# Nanobody substitutions at the surface of a sporulation protein

The target is a sporulation protein, or possibly one domain of it: MKRALIFVFMLVALAGCNGAKSQSEIEVKPLGNYTAVDQSEAEKAKKHIIQMEEVIEVKAVTLEKDLYLAVKVKHFDRLRLKKIRQNGFRRLEKTFPKKTIHVSTDKKIFMELDKIEKELRKNSITKKELEKRLKKLDEDMKG

The starting binder is a nanobody (VHH): EVQLVESGGGVVQPGGSLRLSCVASRISVSSLSVAWYRQTPGNQRDWLATILSSGSTYYADSVKGRFTVSRDNAKNTVYLQMNSLRPEDTALYYCRDKRSPYWGQGTLVTVSS

Predicted starting complex, target first:
């Protein structure tokens, strides 16, 4: 969606000398997929997880049977982070019983998923590249 | 520390529309994840919608297609546009920064014929 919106905005800018958009892009919708896997299920997962009281932000990417999700939370200790991950996993397991679900509270994982989301939105990552990035991310999550 | 103030509530007929405002102070609204809730007496607050700092939005099934959350950075405001209102939408409406435990006073929406 961001990539389609960016293209539309660029075309409008060329046609009309419109000034800078005074608002940040208000709404970002997943485009589904034109170069990589459809991210509708990742977006559905984020909808379930953002309802958790502890969760400030959420990022998620899916490929085939895998669903990778990371959350940003306000304050945490190790026991609280573990509970948050367990609760997140249980919520998603109910919705996606056939997916292998990976939930993280790690800042580095959150930032990597954010980068992948942006690349998917810009159509700047192929399916093969996505597979490689997620393999590396999976290794990083296991430690 | 972050203060969000709800406004725009009122009385409206079924099928009508109303736009609620959530004005932020002391911090740019563009850096916040803001959620809307509503509450009827004797019940817990129901989540309605969230707009993330990225601009992504999520809606409860009960309001999807009727309610729209949006953000105007120039006015430092998050809006909840409510269309096709029903009597069951009558409630106190709250906006809240997801990082804060703070709840404002809310803004009352009454949908009655």

Numbering is sequential along each chain and follows no antibody scheme. All structures and binding effects described here are computed, not measured.

## The site

The nanobody sits against a target helix bearing Glu43, Lys46, Lys47, Ile50 and Gln51, and against the following loop and strand, which bear Glu53, Ile56 and Glu57. Framework Trp47 and CDR2 residues Thr50, Leu52 and Tyr58 surround target Ile50. Binder Ser33 and Ser53 hydrogen-bond to target Glu57, and CDR3 Lys98 to the target backbone. Salt bridges join binder Asp61 to target Lys47 and binder Arg96 to target Glu53.

Each step alters the binder and is compared with the baseline, the best design so far.

## Step 1: p.Ser56Arg/p.Arg99Ser

Ser56 in CDR2 grazes target Val28, while Arg99 in CDR3 rests on target Ile56. The pair is predicted to improve binding and becomes the baseline.

Arg56 forms a salt bridge with target Glu43, and binder Ser99 and Ser33 both lie against target Ile56. Binder Tyr58 and Arg96 lose their bonds to target Glu43 and Glu53, respectively. The new charge pair may outweigh these losses, but neither substitution is isolated.

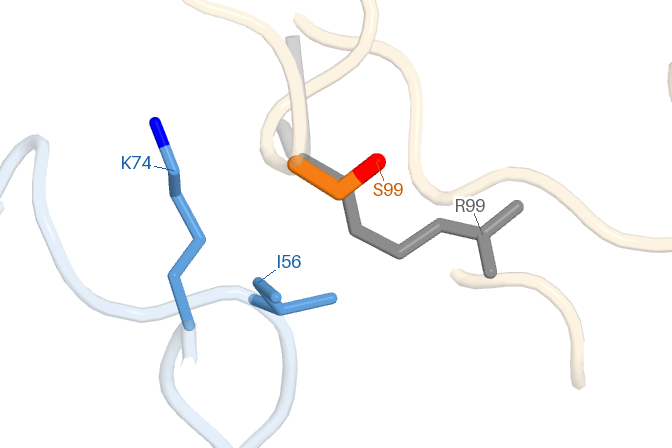
p.Arg99Ser near target Ile56 and Lys74, with the old side chain gray, the new one orange and target residues blue. Dashes in these pictures mark polar contacts in a single prediction; the description keeps to bonds found in a majority of the models.

## Step 2: p.Ser99Ile/p.Ser100Val

In CDR3, Ser99 contacts target Ile56 and Ser100 brushes target Lys74. These substitutions are predicted to impair binding greatly, and the binder cannot be placed reliably. Adjacent β-branched residues may distort the loop.

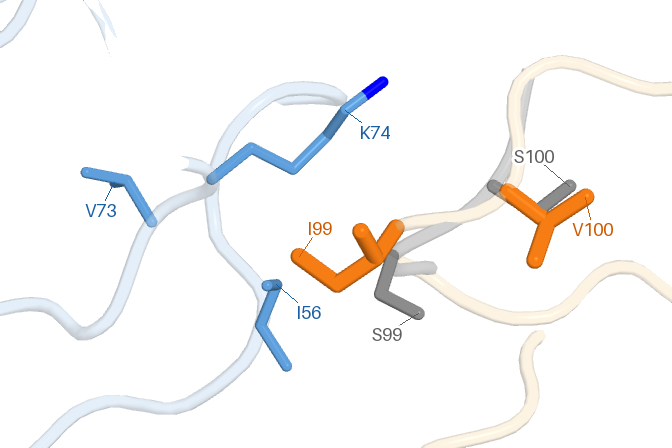
p.Ser99Ile/p.Ser100Val overlaid on the baseline pose, with target Ile56, Val73 and Lys74.

## Step 3: p.Gly55Ser

Gly55 in CDR2 has no consistent target partner. Predicted binding is essentially unchanged, so glycine stays. The serine only skims target Ile26, probably too lightly to matter.

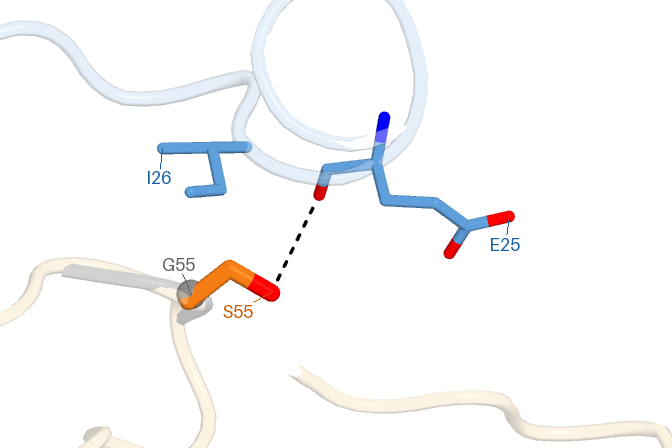
p.Gly55Ser near target Glu25 and Ile26, with the old binder overlaid on the new pose.

## Step 4: p.Tyr58Phe/p.Tyr59Phe/p.Lys98Arg

In CDR2, Tyr58 lies across target Lys46, Lys47 and Ile50, and the Tyr59 backbone hydrogen-bonds to target Lys47. Binder Lys98 bonds to the backbone of target Ile50 and Val55 and touches Ile56. The prediction is severely impaired binding, with no trustworthy pose.

Arginine's broad guanidinium group may not fit where lysine's compact amine meets backbone carbonyls, although the lost tyrosine hydroxyls could also contribute.

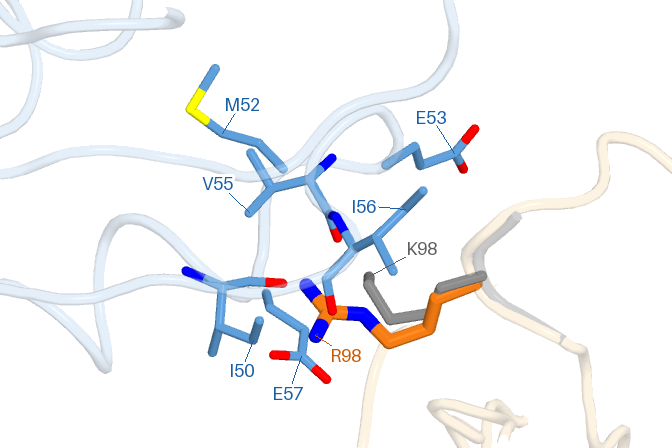
p.Lys98Arg overlaid on the baseline pose, with target Ile50, Met52, Val55 and Ile56.

## Step 5: p.Arg56Gly

Binder Arg56 pairs with Glu43 on the target helix. Glycine is predicted to impair binding and leaves the placement uncertain. Losing the salt bridge is a likely cause, perhaps compounded by a looser CDR2.

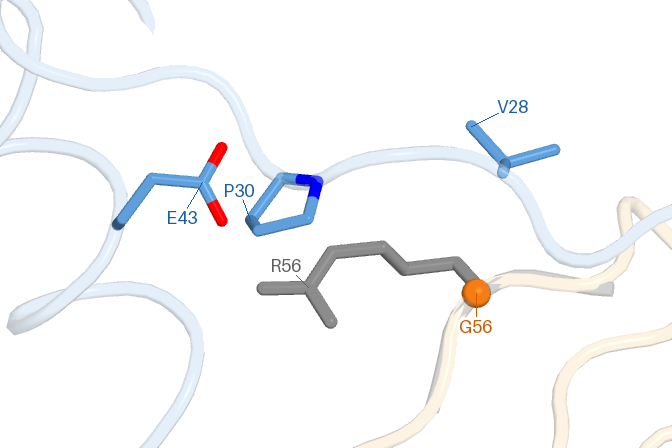
p.Arg56Gly overlaid on the baseline pose, with target Val28, Pro30 and Glu43.

## Step 6: p.Leu52Asn/p.Ser99Leu/p.Ser100Tyr

Binder Leu52 leans on target Ile50 and Glu57. In CDR3, Ser99 meets target Ile56 and Ser100 just reaches target Lys74. Modelled binding is greatly impaired, and no dependable complex emerges. A polar amide may suit target Ile50 poorly, or the larger side chains may disturb CDR3; these effects cannot be separated.

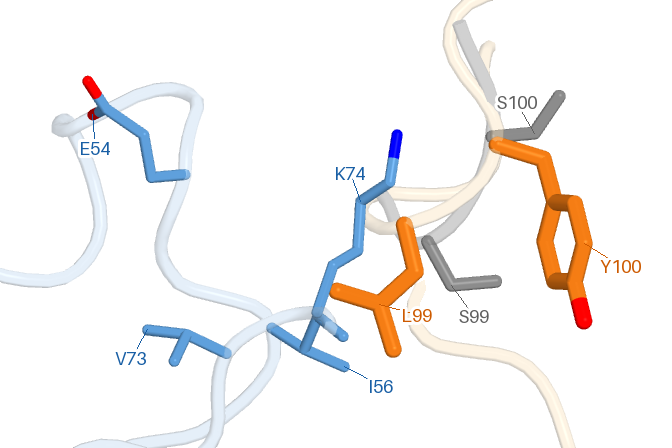
p.Ser99Leu/p.Ser100Tyr overlaid on the baseline pose, with target Glu54, Ile56, Val73 and Lys74.

## Step 7: p.Ser33Arg/p.Thr57Tyr

Ser33 in CDR1 nestles against target Ile56, hydrogen-bonding to its backbone and to target Glu57. Thr57 in CDR2 makes no lasting contact. Together the substitutions are expected to impair binding sharply, and the pose is unresolved. Arginine may be too large for serine's close approach to the strand, though it is not tested alone.

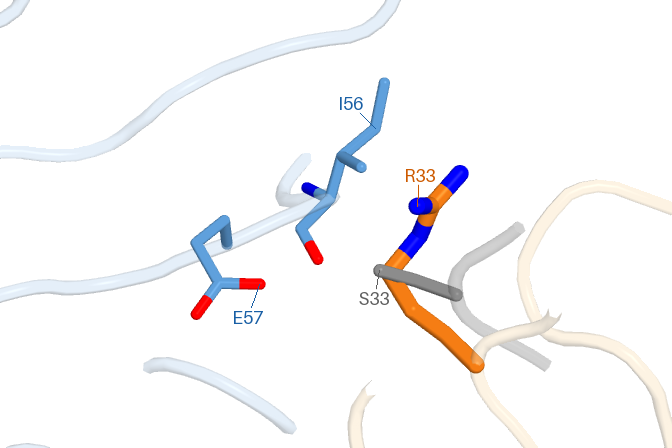
p.Ser33Arg beside target Ile56 and Glu57.

## Step 8: p.Ser99Ile

Binder Ser99, against target Ile56, now changes alone. Isoleucine greatly impairs predicted binding and yields no reliable pose, so it could suffice to explain step 2. Size alone is an unlikely cause, since the starting arginine fits here. Branching near the backbone may be harder to accommodate.

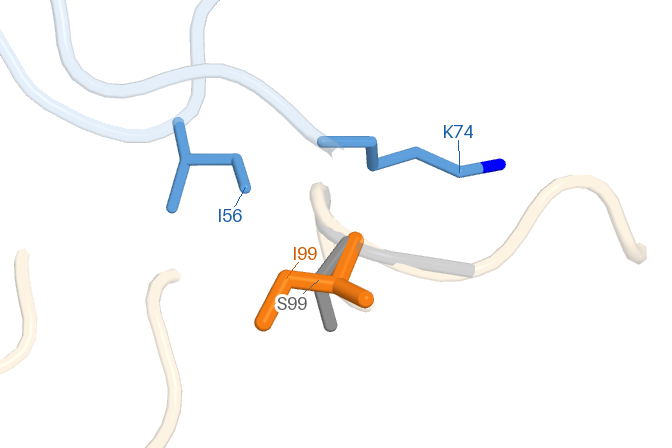
p.Ser99Ile overlaid on the baseline pose, with target Ile56 and Lys74.

## Step 9: p.Ser99Asp

The same binder serine, next to target Ile56, becomes acidic. Binding is predicted to be heavily impaired, and the geometry is in doubt. Stripping water from a short carboxylate beside a hydrophobic residue may be costly, whereas the original arginine could hold its charge farther away.

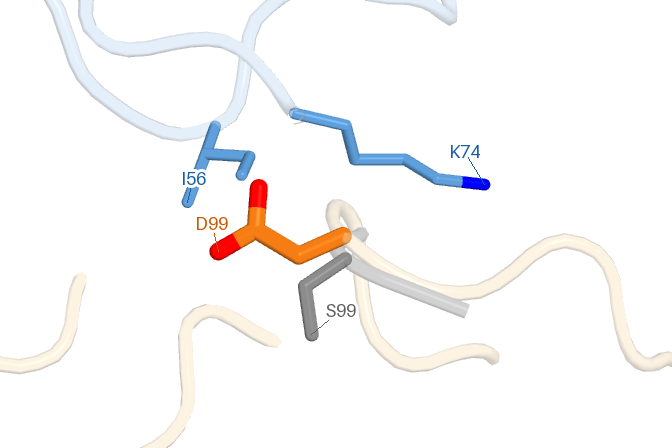
p.Ser99Asp overlaid on the baseline pose, with target Ile56 and Lys74.

## Step 10: p.Thr50Ile

Thr50 in CDR2 sits against target Ile50. Isoleucine is predicted to improve binding greatly and joins the step 1 substitutions in the baseline.

The new side chain meets the same target residue, probably providing a better hydrophobic match without the hydroxyl. Elsewhere, hydrogen bonds link the binder's Ser53 backbone to target Glu57 and its Tyr58 to target Glu43, while binder Arg96 regains target Glu53. Binder Trp47 and Leu52 lose contact with target Ile50 and Glu57, respectively.

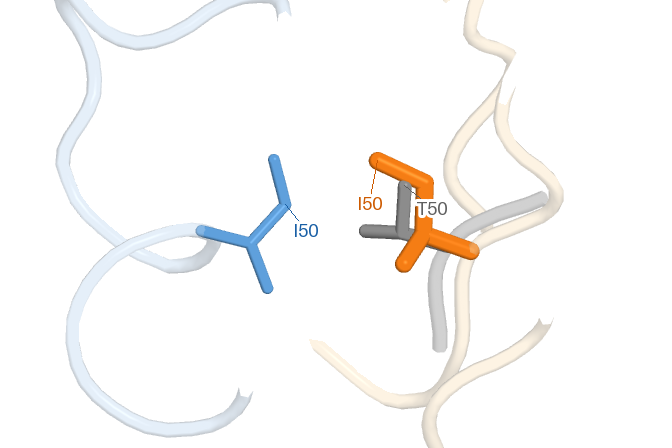
p.Thr50Ile beside target Ile50.

## Step 11: p.Arg56Lys/p.Pro101Arg

Binder Arg56 now lies along target Val28 and Pro30 while pairing with Glu43. Pro101 in CDR3 grazes target Lys74. This pair strongly impairs computed binding.

Lys56 keeps the salt bridge but not the packing, and Arg101 meets target Phe76. Binder Ser33 and the Ser53 backbone lose their hydrogen bonds to target Glu57. These losses plausibly outweigh the added contact.

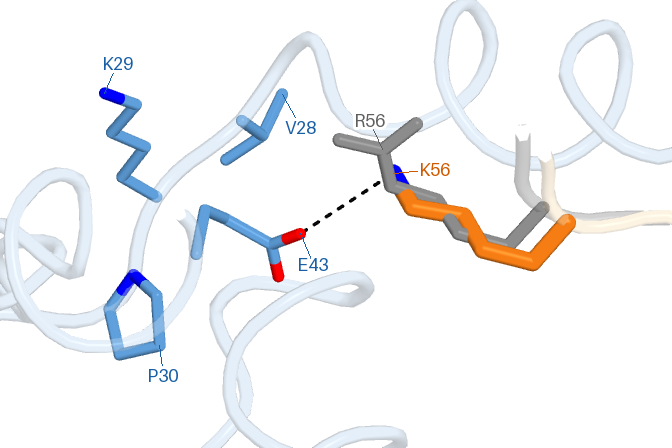
p.Arg56Lys with target Val28, Lys29, Pro30 and Glu43.

## Step 12: p.Gly55Val/p.Arg56His/p.Arg96Tyr

Binder Gly55 skims target Glu27 and Val28, and Arg56 engages target Val28, Pro30 and Glu43. In CDR3, Arg96 pairs with target Glu53 near the like charge of target Lys74. The combination is predicted to impair binding severely.

Val55 and His56 make only glancing contacts, Tyr96 hydrogen-bonds to target Lys74, and binder Ser33 loses its packing against target Ile56. The new bond probably cannot replace the arginines' salt bridges.

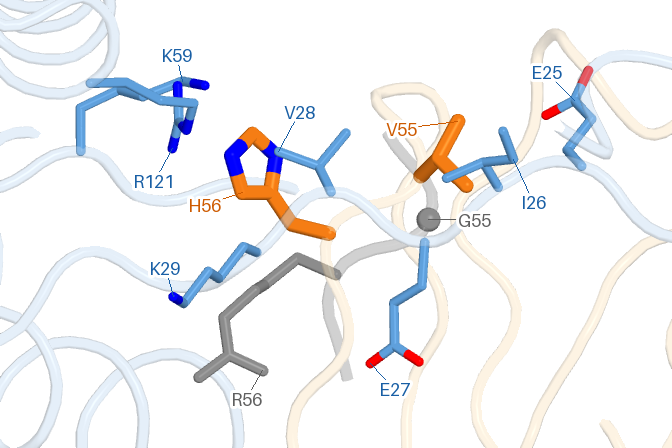
p.Gly55Val/p.Arg56His near target Glu27, Val28 and Arg121.

## Step 13: p.Leu52Thr/p.Thr57Tyr/p.Tyr58Phe

Within CDR2, Leu52 touches target Ile50 and Thr57 brushes target Glu27. Tyr58 covers target Lys46, Lys47 and Ile50 and hydrogen-bonds to Glu43. Predicted binding improves, and all three substitutions enter the baseline.

Thr52 contacts and hydrogen-bonds to target Glu57, Tyr57 rests on target Glu27, and Phe58 keeps the ring contacts without the hydroxyl's bond. Binder Ser54 gains hydrogen bonds to target Glu57 and Lys59. In exchange, binder Ser33 and the Ser53 backbone release target Glu57, and binder Arg56 nears the positive target Lys46.

The rearranged polar network may explain the gain, but no single substitution can be credited. Since Phe58 and Tyr57 are tolerated here, suspicion in steps 4 and 7 shifts toward their companions.

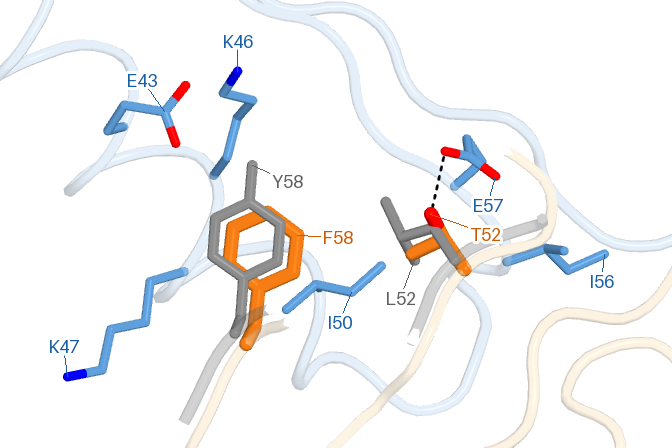
p.Leu52Thr/p.Tyr58Phe with target Glu43, Lys46, Lys47, Ile50 and Glu57.

## Step 14: p.Ser33Leu/p.Arg56Gln

Binder Ser33 touches target Ile56 and bonds to its backbone. Binder Arg56 engages target Val28, Pro30 and Glu43, close to the positive Lys46 and Arg121. The substitutions are expected to impair binding.

In a shifted pose, Leu33 contacts target Ile50 and Ile56, and Gln56 hydrogen-bonds to target Lys46 and the Val58 backbone. Binder Tyr57 and Lys98 reach target Pro30 and Glu53, respectively, but Lys98 and Ser99 leave target Ile56, and binder Ser54 releases target Lys59. Relief from repulsion apparently does not repay the lost salt bridge and strand contacts.

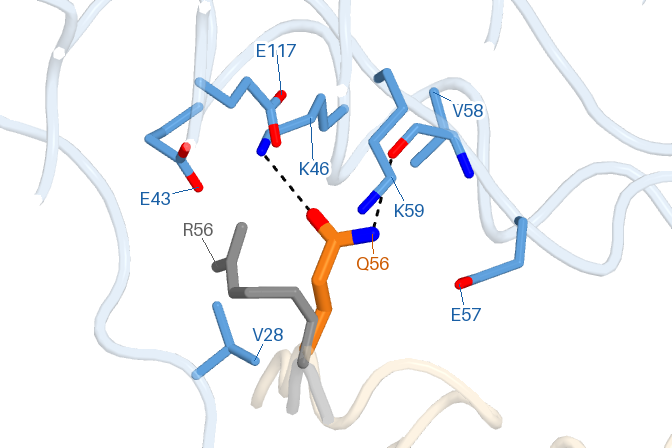
p.Arg56Gln with target Val28, Glu43, Lys46 and Val58.

## Step 15: p.Arg56Lys

Binder Arg56, spanning target Val28, Pro30 and Glu43, changes alone and keeps its charge. Lysine impairs predicted binding.

The salt bridge and nearby like charges persist, but the pose shifts and the packing disappears. Binder Gly55 also loses its backbone hydrogen bond with target Val28, and binder Tyr57 leaves target Glu27. Arginine's reach and flat guanidinium group thus seem to matter beyond its charge.

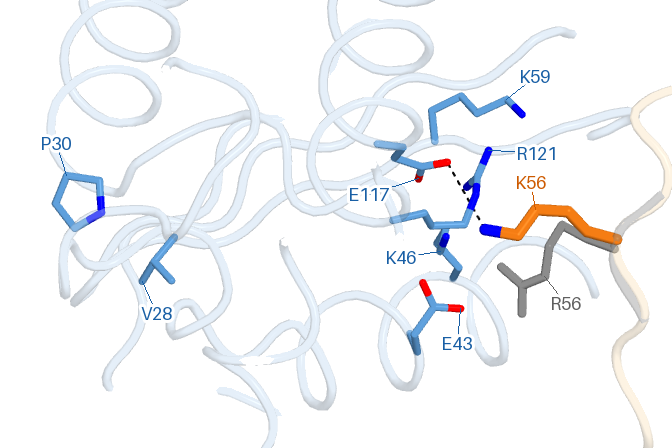
p.Arg56Lys with target Val28, Pro30, Glu43, Lys46 and Arg121.

## Step 16: p.Tyr57Phe

Binder Tyr57 rests on Glu27 in a target loop. Computed binding stays about level, and tyrosine is retained. Phenylalanine makes the same contact, suggesting that the hydroxyl adds little.

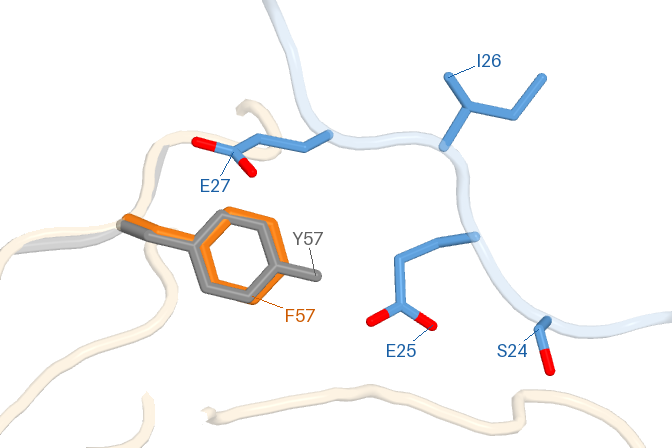
p.Tyr57Phe beside target Ser24, Glu25, Ile26 and Glu27.

## Step 17: p.Tyr57Asn/p.Pro101Asp

Binder Tyr57 contacts target Glu27, while Pro101 lightly touches target Lys74. Little change in binding is predicted, and the baseline stands.

Asn57 keeps the contact, and Asp101 forms a salt bridge with target Lys74. Both substitutions may be nearly neutral, as exposed salt bridges often are, or their effects may cancel.

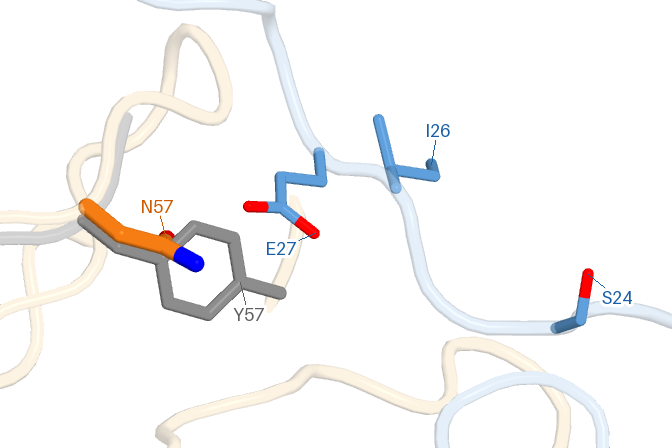
p.Tyr57Asn beside target Ser24, Ile26 and Glu27.

## The resulting design

The best design comes from step 13 and carries p.Thr50Ile/p.Leu52Thr/p.Ser56Arg/p.Thr57Tyr/p.Tyr58Phe/p.Arg99Ser. Its interface is modelled with confidence, and its predicted binding is greatly improved over the start.

Its sequence is: EVQLVESGGGVVQPGGSLRLSCVASRISVSSLSVAWYRQTPGNQRDWLAIITSSGRYFYADSVKGRFTVSRDNAKNTVYLQMNSLRPEDTALYYCRDKSSPYWGQGTLVTVSS

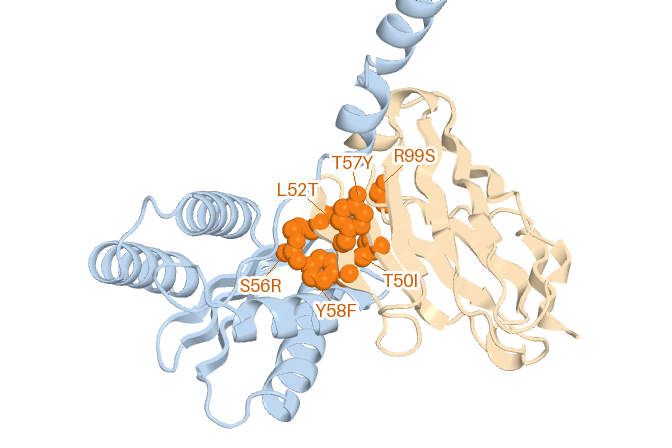
The whole complex, with the target pale blue, the binder pale orange and side chains that differ from the start as orange spheres.

## What this target wants from a binder

The predictions favor hydrophobic cover for target Ile50, most clearly from isoleucine at binder position 50, alongside an aromatic ring at 58. They favor arginine at binder position 56, where it both pairs with target Glu43 and lies along target Val28 and Pro30.

Around this core, the preferred model uses small hydroxyl-bearing residues at binder positions 33 and 52 to 54 to hydrogen-bond to the target strand. It also keeps binder Lys98 against the target backbone and binder Asp61 and Arg96 in salt bridges, although none of these positions is varied alone. Binder position 57 appears permissive.

The predictions disfavor lysine or glycine at binder position 56 and isoleucine or aspartate at 99, where serine serves well. More tentatively, because the evidence comes from combined substitutions, they argue against enlarging binder Ser33 or replacing binder Arg96 or Lys98.